Researcher: The target is an aryl-sulfate sulfotransferase from Alphaproteobacteria, possibly just one domain of it: MTIRKQSISIAGHRTSFSLEEPFLQALKLLAERRGMTLAALVRSVDTTRPQTTNLSSALRLVVLADLQQRCGERLGAPTESDIQPSGTRSGTSSSS

The starting design is an 85-residue minibinder: SKAEKLIRKEFRKLKKDTLNKIYEIYPKSKNSKDAKELFEALIDLLYQLILRKLKGRSAKEIISKMKSVFDFLVEIFKEAKAANN

Co-folded model of the target and the binder:
């Protein structure tokens, strides 16, 4: 049994949906990247989803779209894996 | 064309390998029809995106990018798993 039902509180209301564990975890990471709580992200999706799409399905589509976008951004990055990566290329990043 | 057949053949191999890696991270998903369908749909969508974005590039370049993108997808799921444990 790999499908899990989830129930979370959104602004004082219980909201339920069903997501497979990998997609729930990916949804949590998406919320973190957007600087919002999981509950706020779920509420936003619930509010804006088409009436023909239930909440669980809308959340799956949101996760799929995010993963597609992140991987699509990878396509725009230069590929250096077939050459010796020195690691010196970004040695000045994040030093403060 | 011969290039298209090569790319499609390599995609089939990479899809199988990528799914196996995801199932190593999430073994229970291997037995969930819904989870399998979602992973397969995602990989198929990424394949079509790669073909569209790299239209006109060599087969070697397209295949190299497929490998990079699918490895990145696996890393995303590893990150997701680690963050929730």
């Amino acid at each position: 049994m790999t499908i899990r039902k989830q129930s979370i509180s959104i602004a004082g209301h219980r909201t339920s949906f069903s997501l497979e564990e990998p997609f729930l975890q990916a949804l949590k990471l998406l919320a973190e990247r957007r600087g919002m709580t999981l509950a706020a992200l779920v509420r936003s999706v619930d509010t804006t989803r088409p009436q023909t799409t239930n909440l669980s399905s809308a959340l799956r589509l949101v996760v799929l779209a995010d993963l597609q976008q992140r991987c699509g951004e990878r396509l725009g990055a230069p590929t250096e894996s077939d050459i010796q990566p020195s690691g010196t290329r970004s040695g000045t990043s994040s030093s403060s | 064309s011969k290039a298209e057949k090569l790319i499609r053949k390599e995609f089939r191999k990479l899809k199988k390998d990528t799914l196996n890696k995801i199932y190593e991270i999430y073994p229970k998903s291997k037995n969930s029809k819904d989870a399998k369908e979602l992973f397969e749909a995602l990989i198929d969508l990424l394949y079509q995106l790669i073909l569209r974005k790299l239209k006109g590039r060599s087969a070697k370049e397209i295949i190299s990018k497929m490998k990079s993108v699918f490895d990145f997808l696996v890393e995303i799921f590893k990150e997701a798993k680690a963050a929730n444990n």

Where do they meet?

Modeller: Mainly the binder's third and fourth helices lie against a helical face of the target. Its nonpolar residues include Pro22, Phe23, Leu29, Leu64, Leu67, Cys71 and Leu75, alongside charged Glu20, Glu21, Arg60, Arg70 and Arg74. The structures and the changes in binding are all computed, not measured.

Researcher: The first mutant changes leucine 42 to isoleucine. In the binder's third helix, Leu42 rests on target Leu64 and Leu67. What happens?

Modeller: It is predicted to bind more tightly and becomes the best design so far. Ile42 keeps both contacts and adds target Gln68, so its branching probably fits this surface better.

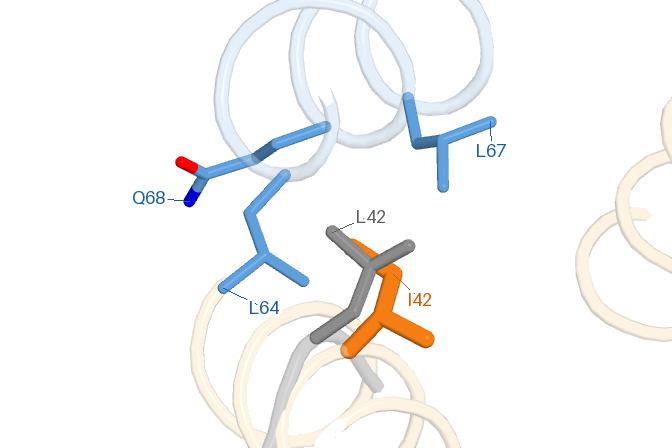
Leucine 42 to isoleucine near target Leu64, Leu67 and Gln68, with the old side chain gray, the new one orange and target residues blue. The close-ups each come from a single predicted structure, whose polar contacts are dashed; a bond that most other predictions lack is treated as absent in the text.

Researcher: Next come isoleucine 42 to valine and phenylalanine 72 to lysine. Phe72, in the fourth helix, covers target Arg70, Cys71 and Arg74.

Modeller: The pair is predicted to bind more weakly, so Ile42 and Phe72 stay. Val42 no longer reaches target Gln68, and Lys72 puts a positive charge beside both arginines. Either could be responsible.

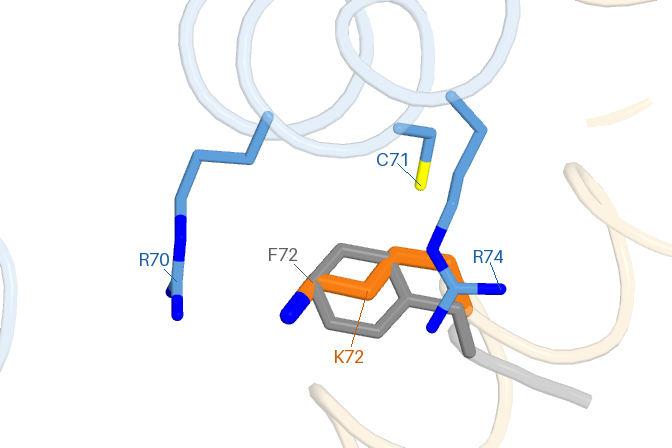
Phenylalanine 72 to lysine, with target Arg70, Cys71 and Arg74.

Researcher: What about serine 32 to glutamate? This loop residue only grazes target Met1 and Glu20.

Modeller: It is predicted to bind much more weakly, with no reliable placement on the target, and is dropped. Repulsion from target Glu20 is a plausible cause.

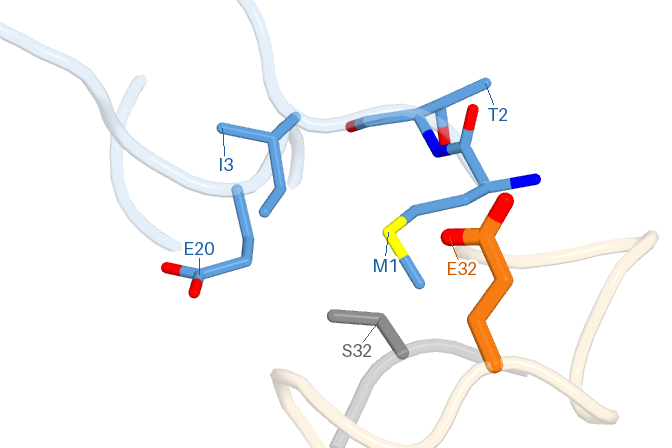
Serine 32 to glutamate, overlaid on the earlier design's pose, with target Met1, Thr2, Ile3 and Glu20.

Researcher: Take aspartate 34 to glutamate with leucine 73 to alanine. Asp34, in the third helix, sits against the similarly charged target Glu20, while Leu73, in the fourth, touches target Cys71.

Modeller: Predicted binding is far weaker, and neither is kept. The binder's position becomes uncertain. Glutamate retains the unfavorable charge and alanine removes nonpolar bulk, but their effects cannot be separated.

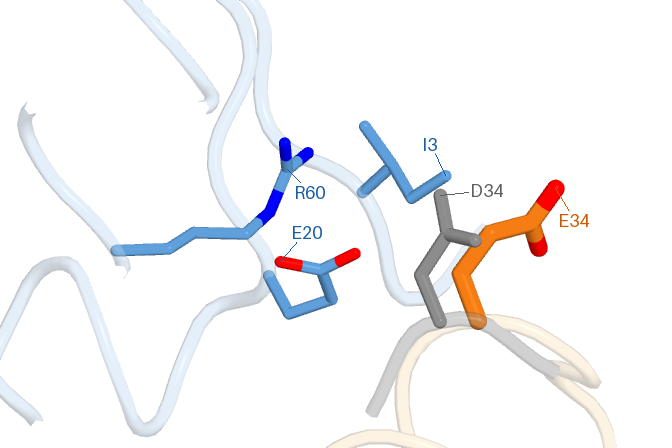
Aspartate 34 to glutamate, with target Ile3, Glu20 and Arg60.

Researcher: Now isoleucine 42 to valine with leucine 49 to isoleucine. Ile42 meets target Leu64, Leu67 and Gln68, and Leu49, further along that helix, meets target Leu75.

Modeller: This mutant is predicted to bind much more weakly and is set aside. Val42 and binder Leu46 both lose target Gln68, while Ile49 leaves target Leu75 for Gln68. Together the mutations may disturb how the helix seats.

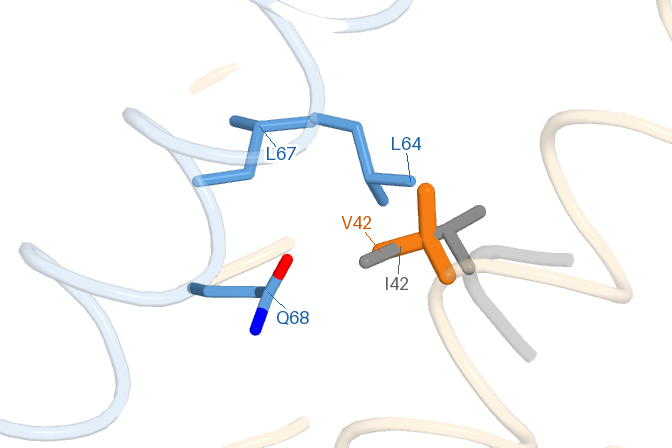
Isoleucine 42 to valine, with target Leu64, Leu67 and Gln68.

Researcher: And alanine 83 to leucine? Ala83, in the binder's terminal loop, just brushes target Leu29.

Modeller: That is predicted to bind more tightly, and Leu83 joins Ile42 in the best design so far. It lies against target Lys28 and Leu29, and binder Ala80 now reaches Leu29 too. The added nonpolar contact seems to outweigh a lost hydrogen bond between binder Tyr26 and target Gln25.

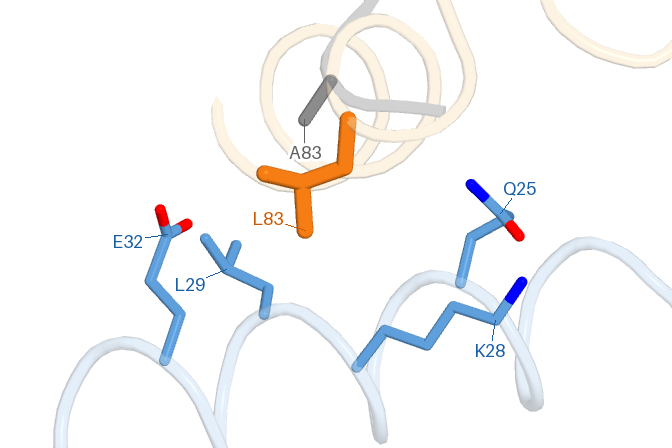
Alanine 83 to leucine, with target Gln25, Lys28, Leu29 and Glu32.

Researcher: Consider leucine 54 to alanine with phenylalanine 72 to lysine. Leu54, in the third helix, touches target Leu75, and Phe72 spans target Arg70, Cys71 and Arg74.

Modeller: They are predicted to bind far more weakly, without a dependable docked arrangement, so both are discarded. Lost nonpolar contact and repulsion from the arginines could each contribute.

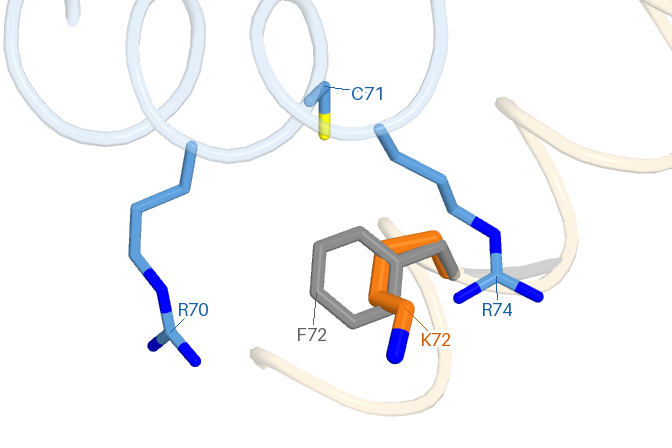
Phenylalanine 72 to lysine, overlaid on the earlier design's pose, with target Arg70, Cys71 and Arg74.

Researcher: How does leucine 38 to methionine fare? Leu38, in the third helix, contacts target Phe23, Arg60 and Leu64.

Modeller: Predicted binding is about the same, so Leu38 stays. Methionine reaches the same residues, suggesting that either nonpolar side chain will serve.

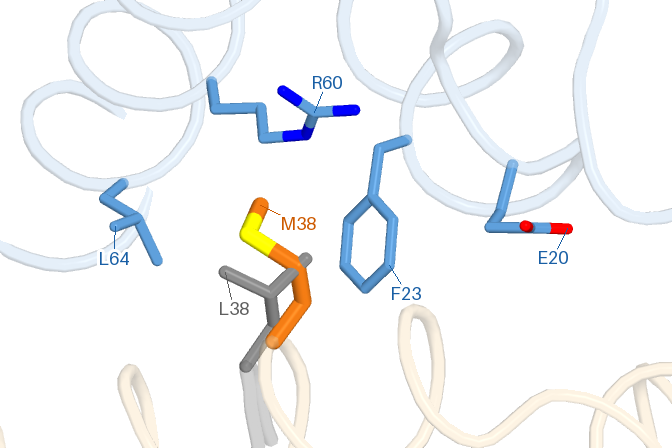
Leucine 38 to methionine, with target Glu20, Phe23, Arg60 and Leu64.

Researcher: Then asparagine 31 to methionine with leucine 73 to methionine. Asn31, in the second helix, skims target Met1, and Leu73 now lies on target Leu67 and Cys71.

Modeller: The mutant is predicted to bind much more weakly and is not kept. Met31 makes only glancing contacts, Met73 has no consistent partner, and binder Ile42 and Leu46 lose target Gln68. Looser central packing is a likely cause, though neither mutation is isolated.

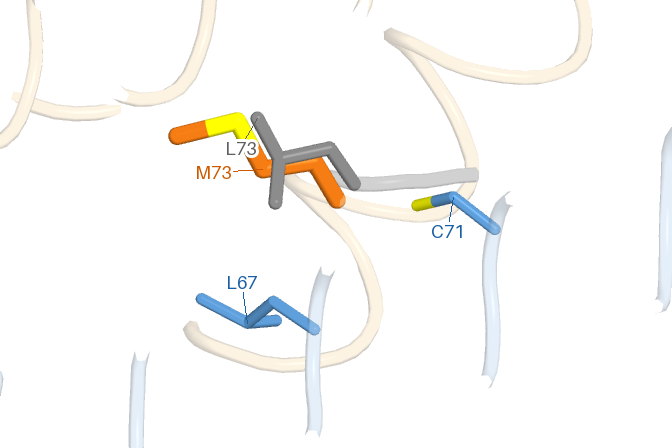
Leucine 73 to methionine, with target Leu67 and Cys71.

Researcher: What of tyrosine 26 to phenylalanine? This loop residue leans on target Glu21, Pro22 and Gln25.

Modeller: Binding is predicted to be essentially unchanged, and Tyr26 remains. Phenylalanine keeps those contacts, so the hydroxyl apparently adds little.

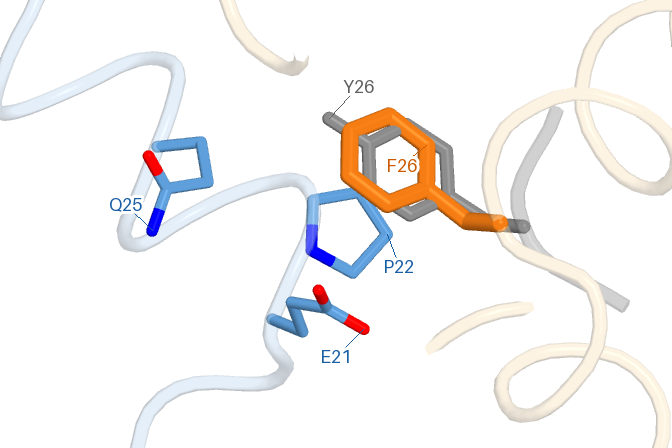
Tyrosine 26 to phenylalanine, with target Glu21, Pro22 and Gln25.

Researcher: Suppose we change aspartate 34 to tyrosine, at the position beside the negative charge of target Glu20.

Modeller: Predicted binding stays level, so it is not adopted. Tyr34 rests against Glu20, but removing the like charge this way seems insufficient.

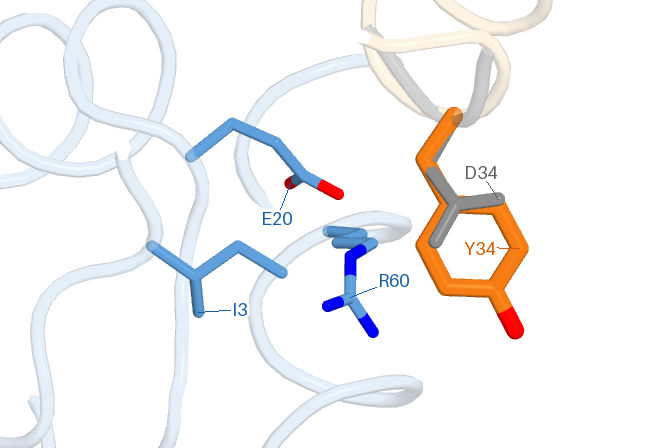
Aspartate 34 to tyrosine, with target Ile3, Glu20 and Arg60.

Researcher: And aspartate 34 to serine with leucine 46 to isoleucine? Asp34 faces target Glu20, and Leu46, in the third helix, touches target Gln68 and Cys71.

Modeller: This pair is predicted to bind more tightly, and both enter the best design so far. Ser34 hydrogen bonds to Glu20, while Ile46 keeps only Cys71. Binder Ser32 gains target Thr2, and binder Leu38 gains Glu20. A small hydrogen-bond donor plausibly suits the glutamate, but Ile46 may share or deserve the credit.

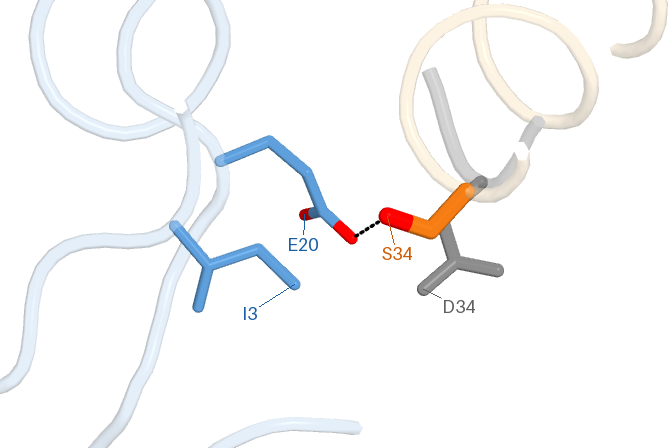
Aspartate 34 to serine, with target Ile3 and Glu20.

Researcher: Next are lysine 28 to glutamate and phenylalanine 77 to valine. Lys28, in the second helix, hardly reaches target Thr2. Phe77, in the fourth, sits on target Pro22 and Leu67.

Modeller: They are predicted to bind far more weakly, and both are rejected. Glu28 meets target Met1, but Val77 holds no lasting contact, and binder Tyr26, Ser32 and Ser34 each lose a partner. Valine may be too short to bridge the site, although Glu28 could also matter.

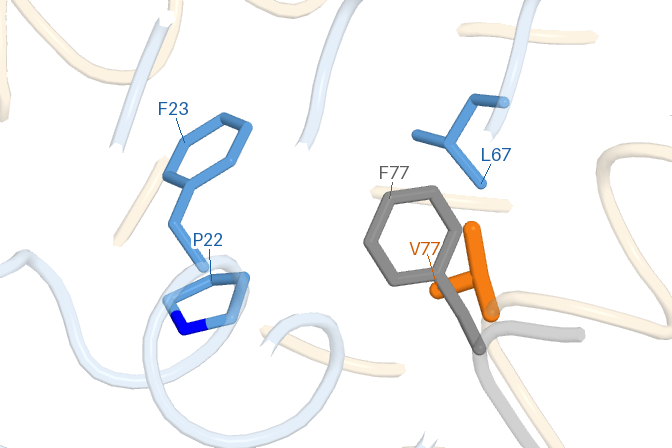
Phenylalanine 77 to valine, with target Pro22, Phe23 and Leu67.

Researcher: What does leucine 83 to isoleucine do? Leu83 lies against target Lys28 and Leu29.

Modeller: It makes no appreciable difference to predicted binding, so Leu83 stays. Ile83 keeps both contacts and adds a backbone hydrogen bond to target Gln25, while binder Ser32 loses target Thr2. Nonpolar bulk probably matters more here than exact shape.

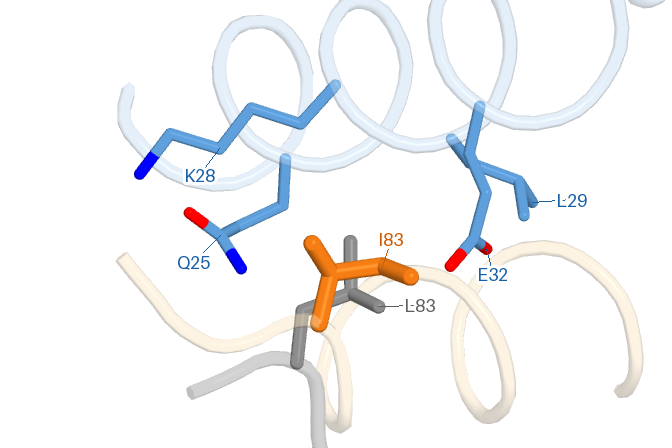
Leucine 83 to isoleucine, with target Gln25, Lys28, Leu29 and Glu32.

Researcher: How about phenylalanine 39 to arginine? Phe39, in the third helix, nestles against target Pro22 and Phe23.

Modeller: It is predicted to bind much more weakly, so Phe39 is retained. Arg39 keeps Phe23 but loses Pro22, and binder Ser34 loses some contact with target Glu20. A charged group is probably a poor match for these nonpolar rings.

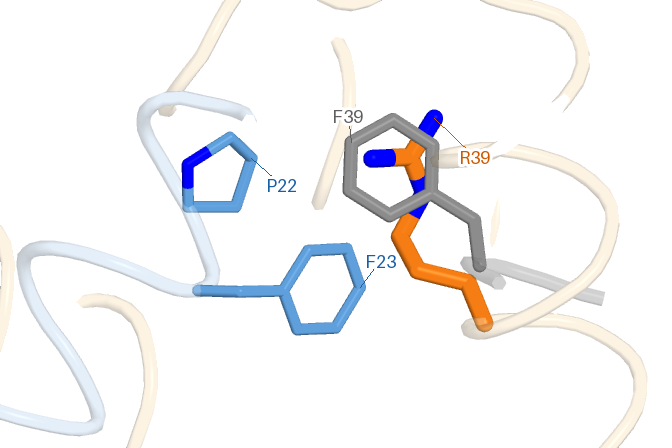
Phenylalanine 39 to arginine, with target Pro22 and Phe23.

Researcher: Now phenylalanine 72 to aspartate, replacing the ring that covers target Arg70, Cys71 and Arg74.

Modeller: This is predicted to bind more weakly and is not carried forward. Asp72 forms a salt bridge with Arg74 but gives up Arg70 and Cys71. With the lysine mutants, that suggests broad packing is worth more here than either charge.

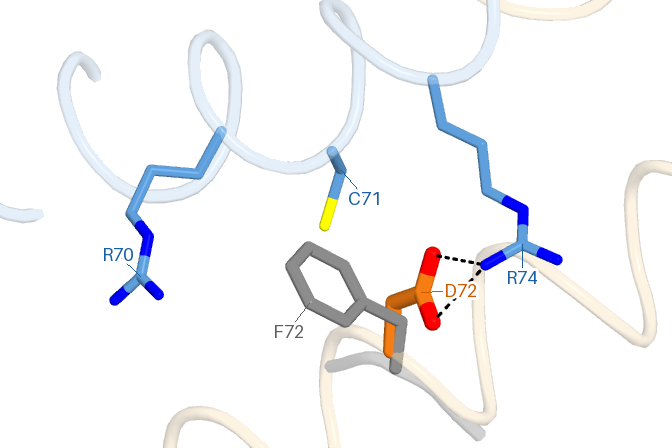
Phenylalanine 72 to aspartate, with target Arg70, Cys71 and Arg74.

Researcher: Take lysine 65 to phenylalanine with phenylalanine 77 to lysine. Both are in the fourth helix, with Lys65 on target Leu75 and Phe77 on target Pro22 and Leu67.

Modeller: Far weaker binding is predicted, with no trustworthy placement, and neither is kept. Lysine would bring a charge to a nonpolar patch, though an effect of Phe65 cannot be excluded.

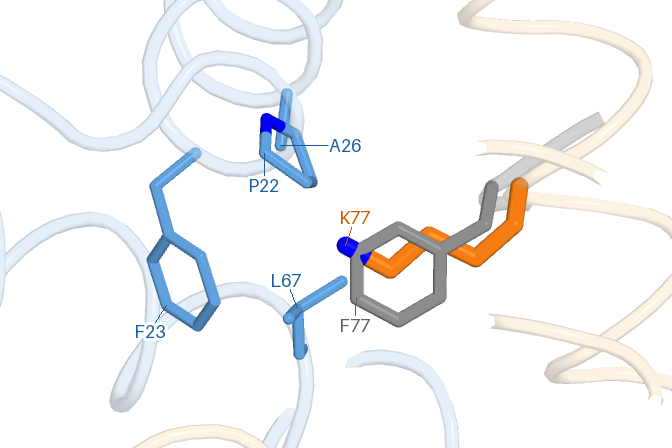
Phenylalanine 77 to lysine, overlaid on the earlier design's pose, with target Pro22, Phe23, Ala26 and Leu67.

Researcher: Which design is best overall?

Modeller: The one carrying Ser34, Ile42, Ile46 and Leu83. It is predicted to bind much more tightly than the start, with a confidently modelled interface. Its sequence is: SKAEKLIRKEFRKLKKDTLNKIYEIYPKSKNSKSAKELFEAIIDLIYQLILRKLKGRSAKEIISKMKSVFDFLVEIFKEAKALNN

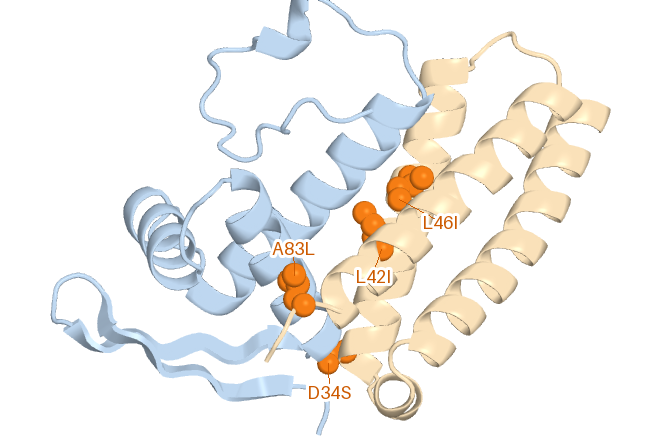
The final complex, with the target pale blue, the binder pale orange and side chains that differ from the start as orange spheres.

Researcher: So what does this target want from a binder?

Modeller: The predictions favor a continuous nonpolar face. That means binder Phe39 on target Pro22 and Phe23, Ile42 on target Leu64, Leu67 and Gln68, and Phe72 across target Arg70, Cys71 and Arg74. Binder Leu49, Leu73 and Phe77 also look worth keeping, though they were changed only in pairs.

At the edges, they favor leucine or isoleucine at binder position 83 against target Leu29, and serine at 34 beside target Glu20, seen only together with Ile46. Binder position 26 accepts tyrosine or phenylalanine, and 38 accepts leucine or methionine. They disfavor glutamate at binder position 32, charges in place of the interface phenylalanines and, less certainly, smaller side chains in the central contacts.